# Fitting a helical minibinder to the strands of a transposase domain

A binding site built largely from β-strands poses a mixed chemical problem: aliphatic side chains, glycines, tryptophans and charged groups lie close together, and a helix laid across them must accommodate both their shape and their polarity. Here the site belonged to the Transposase IS111A/IS1328/IS1533 N-terminal domain-containing protein of an Acidobacteriota bacterium.

Target sequence: MMIIGCDFHPSWQQVCWLDTETGESGEQKLVQASGDAERFYRQVAAPALIGMEATGNCHWLVDLLAEIGHELWVGDAASSCQSNRPCQT

Starting minibinder, 80 residues: MSEEEEEKLLRDLYSLLKAMFIAAYILAERIKDEEMAKELKEAFKEIRKEMRFHRRNLEVNEKLMEAIKEIMKIILELIN

Structure prediction before any mutation:
């Protein structure tokens, strides 16, 4: 089973994949406009487990992964540090 | 290297670091290693804080990449 971490941006995404059966791993940058994401995720045997942080404008990726049969986990990696408050002296 | 090129390189490295962390964290959760999952989350939280304040420090980025590679290597060895 493949485990894939995804850092998603509007025009591109960075993935890191772990093959839990072989112990192999890799990374790849996917350009959204060229269709890299669809080609990449369709080549991965379903079901894979993809994780990402909550972000905007990712509905197309959610729909794509569900169509292929991959499972998506949206993490709650947001922290109180995202409040943008000044650090204490 | 120009300031723009350096900034893009650091952004790309940080994005890779995040992807690697997320994959490692999910693996730790899946094998039910709660202590490792907690340690990974805490380590990434520190890395993210450090990256916000030291974005243009190449030495810091090299140390972060080595730490992530070591964490992933350890996790992959645990499942094998």
């Amino acid at each position: 089973m493949m485990i894939i971490g995804c850092d998603f941006h509007p025009s591109w995404q960075q993935v890191c994949w772990l093959d839990t059966e072989t112990g192999e791993s890799g990374e790849q940058k996917l350009v959204q406009a060229s269709g890299d994401a669809e080609r990449f995720y369709r080549q991965v045997a379903a079901p894979a487990l993809i994780g990402m942080e909550a972000t905007g404008n990712c509905h197309w990726l959610v729909d794509l992964l569900a169509e292929i049969g991959h499972e998506l986990w949206v993490g709650d990696a947001a922290s109180s540090c995202q409040s943008n408050r000044p650090c204490q002296t | 290297m120009s300031e723009e090129e350096e900034e893009k390189l650091l952004r790309d490295l940080y994005s890779l670091l995040k992807a690697m962390f997320i994959a490692a964290y999910i693996l730790a959760e899946r094998i039910k290693d709660e202590e490792m999952a907690k340690e990974l989350k805490e380590a990434f939280k520190e890395i993210r804080k450090e990256m916000r304040f030291h974005r243009r420090n190449l030495e810091v980025n090299e140390k972060l990449m080595e730490a992530i590679k070591e964490i992933m290597k350890i996790i992959l060895e645990l499942i094998n």

All structures and effects were computed rather than measured, and real binding may differ. Each variant was made from the working design, meaning the best so far, and compared with it. Target residues are labelled as such; all others belong to the binder.

## The central face of helix 1

In M20L+A23V+I26V+R55E, three edits fell on helix 1, where M20 had touched target C16, A23 target C16 and L18, and I26 target I3 and L49. Loop residue R55 had no lasting partner. Predicted binding was greatly diminished. The helix positions kept their partners, while V23 added target I4 and V26 added target W73. These contacts did not explain the loss, and no single edit could be blamed.

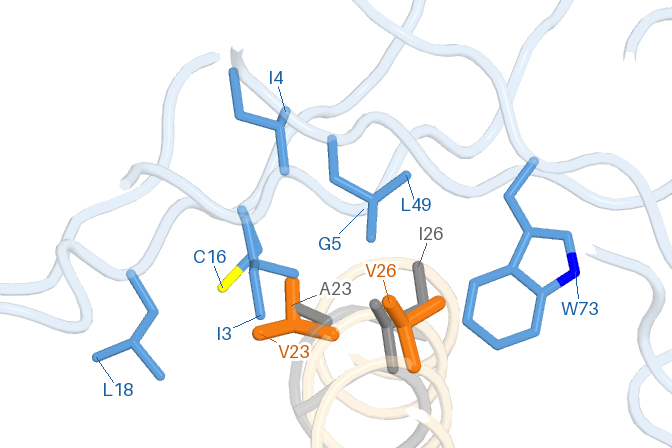
A23V and I26V near target I3, I4, C16, L18, L49 and W73, with old side chains gray, new ones orange and target residues blue. These views use one predicted model apiece and draw its polar contacts as dashes; only those that persist from model to model count as bonds in the text.

A19P+L76I replaced an alanine lying against target Q14 and V15 and a helix 3 leucine without a regular contact. The prediction, in brief, was much worse. P19 additionally met target G5, D7 and C16, and I76 grazed target I3 and T20. The binder shifted, however, separating S15 from target D7 and W12 and breaking the salt bridge from D12 to target K29. The proline ring may have been too bulky for this close approach.

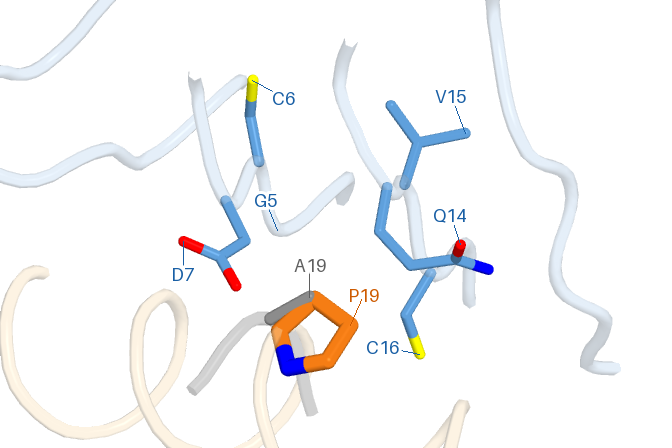
A19P beside target G5, D7, Q14, V15 and C16.

S15T+K18Y altered two polar contacts. S15 had hydrogen-bonded to target D7 and rested against target W12, while K18 had formed salt bridges with target D7 and E53. The modelled variant bound far less favorably than the working design. It could not be placed reliably, leaving its contacts unknown. Branching at position 15 or loss of the charge at 18 could have disturbed the pairing with target D7.

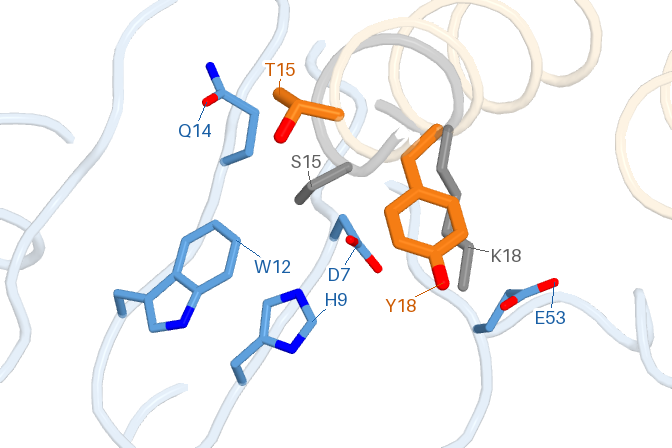
S15T and K18Y, overlaid on the earlier design's pose, with target D7, W12 and E53.

A23L+F53W enlarged the alanine facing target C16 and L18, along with a helix 2 residue that had no persistent target contact. Weaker binding was computed. L23 extended to target I3 and W17, W53 stayed unengaged, and K18 lost its salt bridge to target E53. Leucine may have been too long to let the helix settle, although its effect was not isolated.

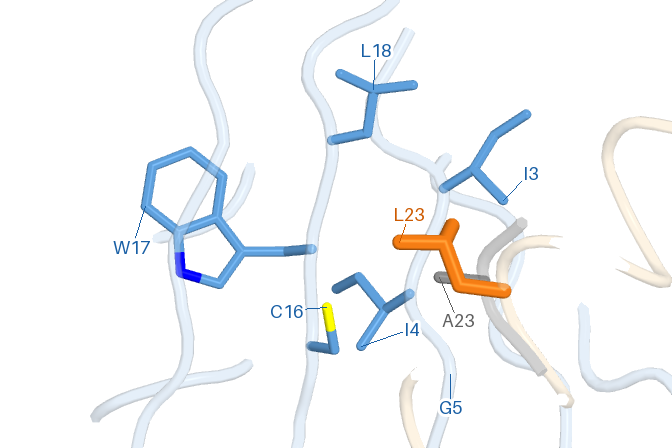
A23L among target I3, C16, W17 and L18.

## The polar patch and the flanking helices

S15G+R48S removed the hydroxyl bonded to target D7 and the helix 2 arginine paired with target E53. The variant was flagged as probably much looser in the prediction. G15 only brushed target D7 and Q14, and S48 found no partner. Losing both polar interactions was a plausible cause, perhaps compounded by the tendency of glycine to destabilize helices.

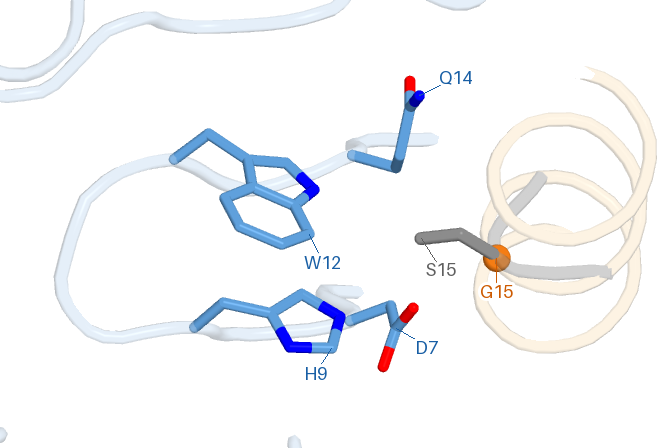
S15G next to target D7, H9, W12 and Q14.

R11H+R48F exchanged two arginines, one near the like charge of target K29 and the other bridged to target E53. Predicted binding was roughly preserved, and the edits were not retained. H11 lay against target W12 and F48 against target A78, while K18 also lost its bridge to target E53. Either those salt bridges mattered little or the new contacts offset their loss.

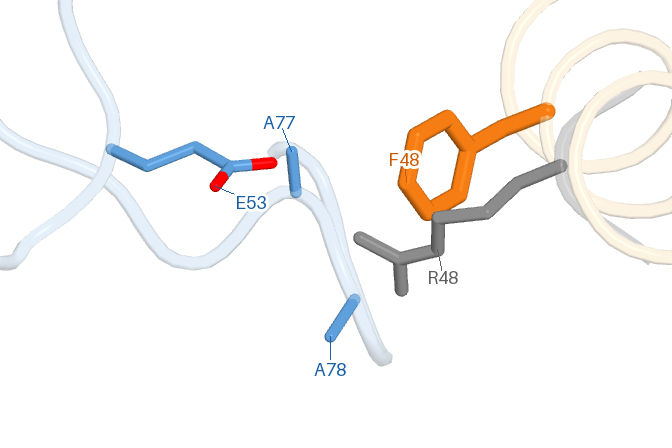
R48F with target E53, A77 and A78, the old binder superposed on the new pose.

L16P+I26L+F53V+L76I changed L16, which had touched target Q14 and E27, and I26, which had touched target I3 and L49, plus two residues lacking stable contacts. In a word, the prediction was neutral, so the working design stood. P16 kept only target Q14, L26 added target W73, and I76 reached target L18 and G23. Extra packing may have balanced the losses, which included the bridge from D12 to target K29. The contacts did not explain why a helical proline was tolerated.

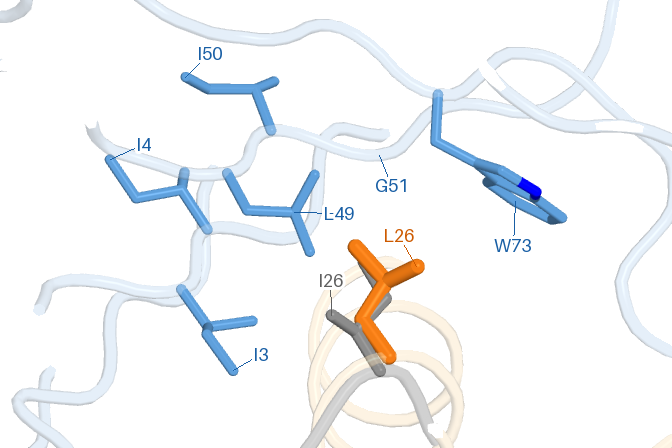
I26L against target I3, L49, G51 and W73.

S15E+A19I+M72V+I79V enlarged the serine at target D7 and W12 and the alanine at target Q14 and V15, and trimmed two unengaged helix 3 residues. In the modelled complex, binding was far less favorable. No dependable arrangement emerged. Glutamate could have repelled target D7, and isoleucine could have held the helix off the strands.

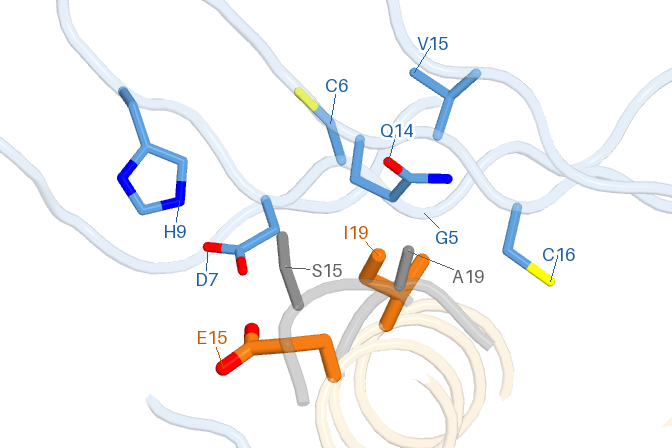
A19I and S15E with target G5, D7, Q14 and V15.

A19P+M72K again replaced the alanine against target Q14 and V15, now alongside M72, which had no consistent partner. Much weaker binding was computed. P19 met target G5, V15 and C16, while K72 touched target L18 and hydrogen-bonded to target S25. The binder moved once more and lost the same S15 and D12 interactions. Seeing this with two different companion edits pointed to proline 19 as the likely cause.

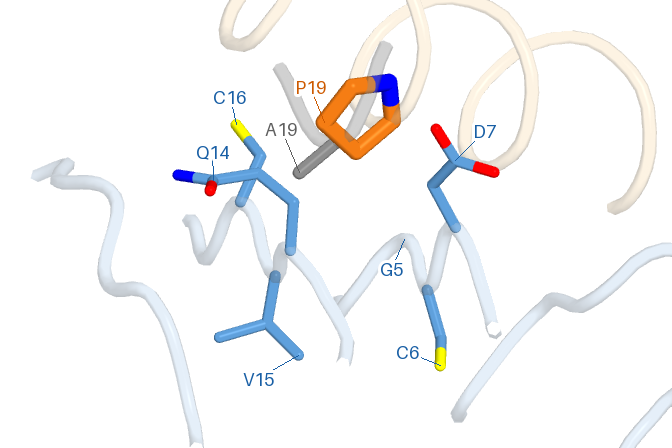
A19P facing target G5, V15 and C16.

R48F+M72Y put aromatic rings in place of the arginine paired with target E53 and the unengaged methionine. Its predicted binding was probably indistinguishable from that of the working design, still the starting sequence. F48 settled on target A77 and A78, and Y72 on target C16 and L18, while A23 lost target L18 and R30 lost target M1. The R48 salt bridge again appeared replaceable.

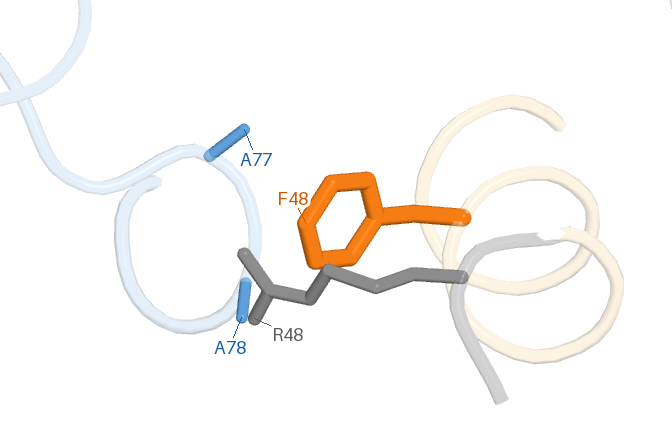
R48F beside target A77 and A78, the old binder superposed on the new pose.

## Polar and nonpolar contacts along helix 1

R11E+L16N reversed the charge near target K29 and put an amide in place of the leucine against target Q14 and E27. Predicted binding was enhanced, and this variant became the working design. E11 rested on target W12, and N16 kept both of the leucine's neighbors. Further along, Y25 and I26 gained target W73, although K18 lost its bridge to target E53. Asparagine plausibly suited its polar surroundings, and a negative charge may have suited the vicinity of target K29 even without a salt bridge. Neither edit could be credited alone.

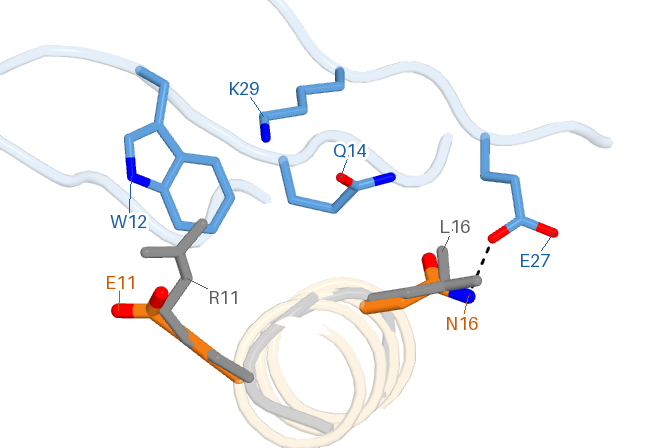
L16N and R11E with target W12, Q14, E27 and K29.

N16D+A19L+I26V+R48Q altered four interface residues. N16 had touched target Q14 and E27, A19 target Q14 and V15, I26 target I3, L49, G51 and W73, and R48 target E53. Put briefly, the predicted result was far worse. The binder had no reliable placement. Leucine fitted the pattern of poorly tolerated bulk at position 19, though aspartate near target E27 or the shorter residue 26 could also have contributed.

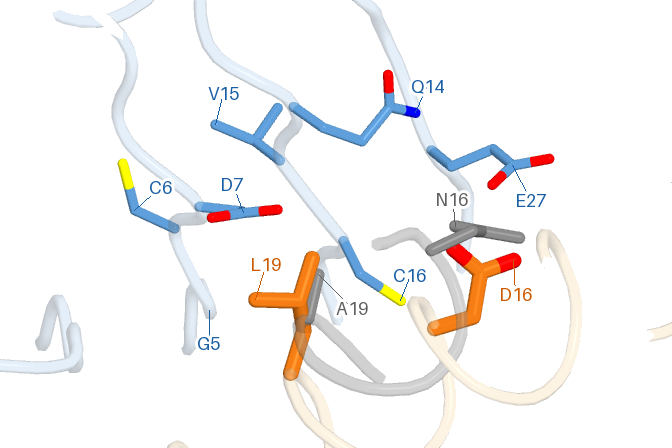
A19L and N16D near target Q14, V15, C16 and E27.

E11R+N16L+R52E+R55E restored the original residues facing target W12, Q14 and E27, and reversed two charges that had no lasting target contact. The modelled variant bound less favorably than the working design. R11 scarcely reached target W12, L16 retained target Q14 and E27, and neither new glutamate engaged the target. This supported the value of the E11 and N16 pair, although the other edits prevented a clean test.

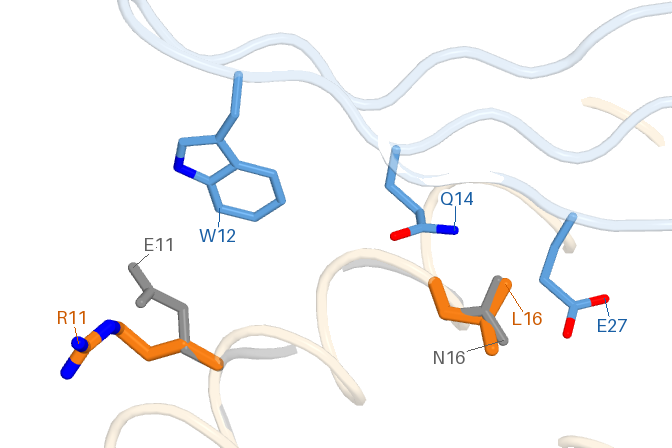
N16L and E11R beside target W12, Q14 and E27.

K18Y+I22A+A23L+R48K changed the residues bridged to target D7 (K18) and E53 (R48), together with I22, over target G5, G51 and M52, and A23, on target C16. The computation gave weaker binding. Y18 touched target D7 without a salt bridge, A22 kept only target G5, and K48 preserved the bridge to target E53. L23 added target I3, W17 and L18, while L27 lost target I3. The missing charge, a gap over the glycines and crowding by leucine were all possible causes.

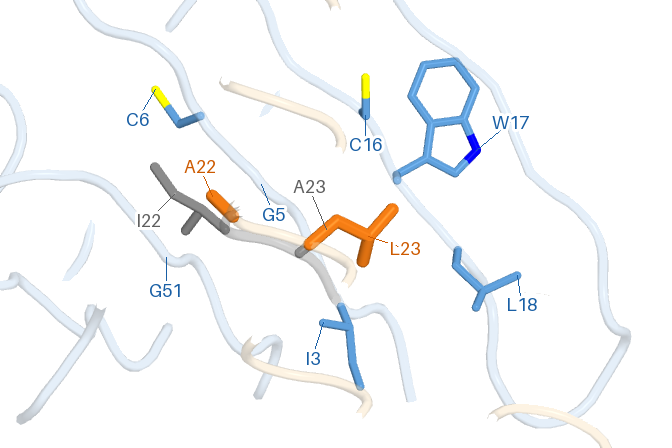
A23L and I22A among target I3, G5, C16, L18 and G51.

## The hydrophobic patch and its rim

R30K+L76F involved an arginine resting on target M1 and a leucine now touching target L18 and T20. It was predicted to bind about as well as the working design and was not carried forward. K30 moved to target I3 and F76 to target T20, T22 and G23. These peripheral positions seemed able to trade partners at little cost.

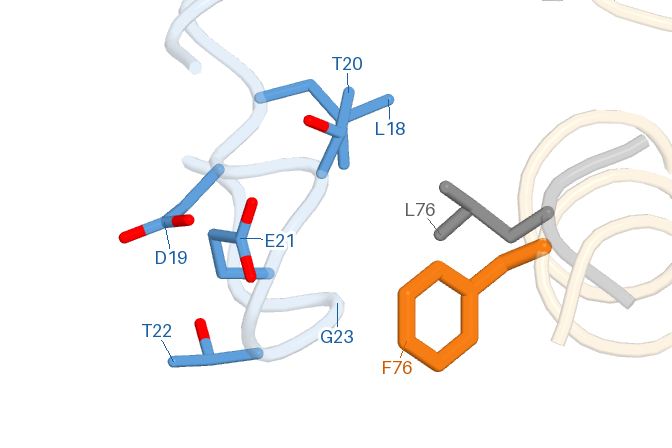
L76F alongside target L18, T20, T22 and G23.

M20L+A23V+E29D+R30L changed two residues on target C16, the unengaged E29, and the arginine on target M1. Predicted binding was enhanced, and all four edits entered the working design. V23 contacted target I3, I4, C16 and L18, and D29 met target W73. L20 only skimmed target C16, as L30 did target M1, I3, L49 and W73. Better coverage of this hydrophobic patch was a plausible reason. However, M20L+A23V had also been part of the much poorer first variant, so the accompanying edits or the changed background evidently mattered.

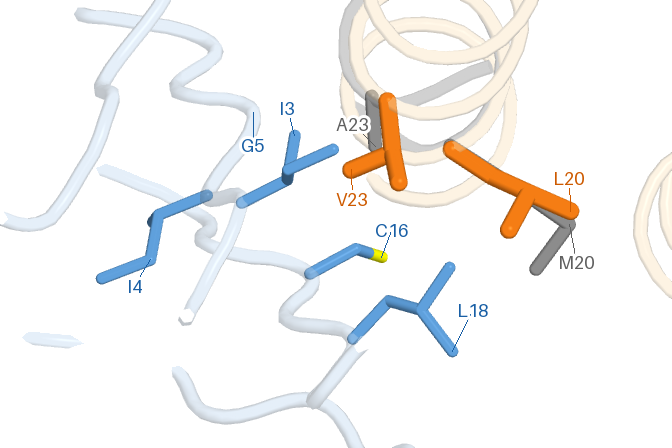
A23V and M20L against target I3, I4, C16 and L18.

E11W+F21L+Y25M+K45N replaced a glutamate now only grazing target W12, two aromatic residues on target A77, and a lysine without a steady partner. In a word, the prediction was worse. W11 lay against target W12, but L21, M25 and N45 made no sustained contact. Losing the rings against the target loop may have outweighed the new packing, and removing the charge at 11 may have added to the cost.

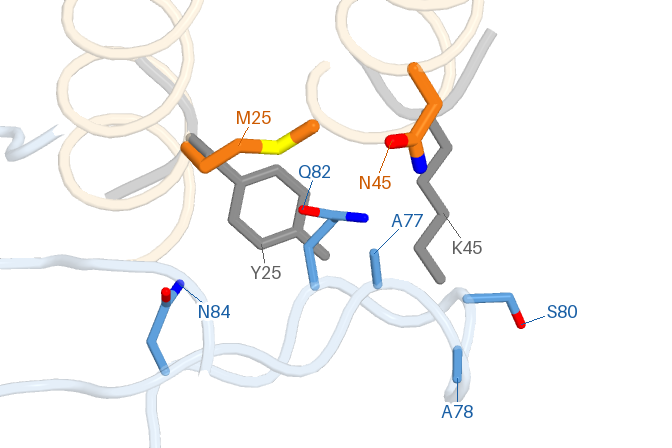
Y25M and K45N with target A77, A78, S80, Q82 and N84.

## The assembled interface

The best design overall was R11E+L16N+M20L+A23V+E29D+R30L. It was predicted to bind far better than the start, with a confidently modelled interface.

Final sequence: MSEEEEEKLLEDLYSNLKALFIVAYILADLIKDEEMAKELKEAFKEIRKEMRFHRRNLEVNEKLMEAIKEIMKIILELIN

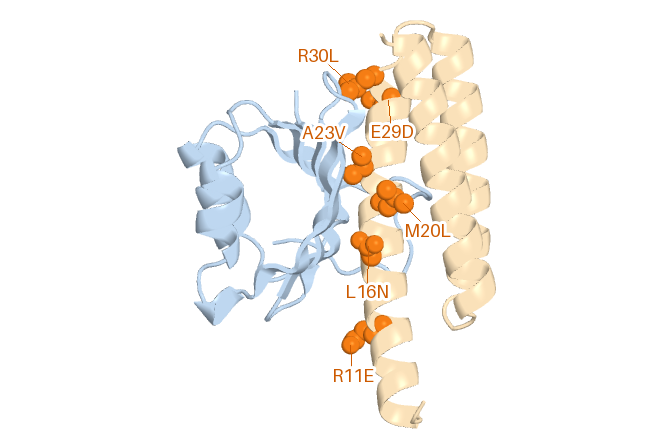
The whole final complex, with the target pale blue, the binder pale orange and side chains that differ from the start as orange spheres.

The predictions favored an interface carried by helix 1, with small residues at its close approach to the strands: S15 hydrogen-bonded to target D7, supported by the K18 salt bridge, and A19 against target Q14, V15 and C16. Nearby, they favored acidic E11 together with polar N16, which in the final complex hydrogen-bonded to target Q14 and E27.

Further along, the preferred side chains were nonpolar. I22 covered target G5 and G51, while compact V23, I26 and L27 shared the patch formed by target I3, L18, L49 and W73. Aromatic F21 and Y25 met target A77. Positions 30, 48 and 76 accepted more than one kind of side chain.

The changes to avoid, all seen only in combination with others, were enlarging A19, replacing S15, and introducing tyrosine at 18, leucine at 23 or valine at 26. Additional contacts did not improve predicted binding when they came with a displaced helix and a lost hydrogen bond to target D7.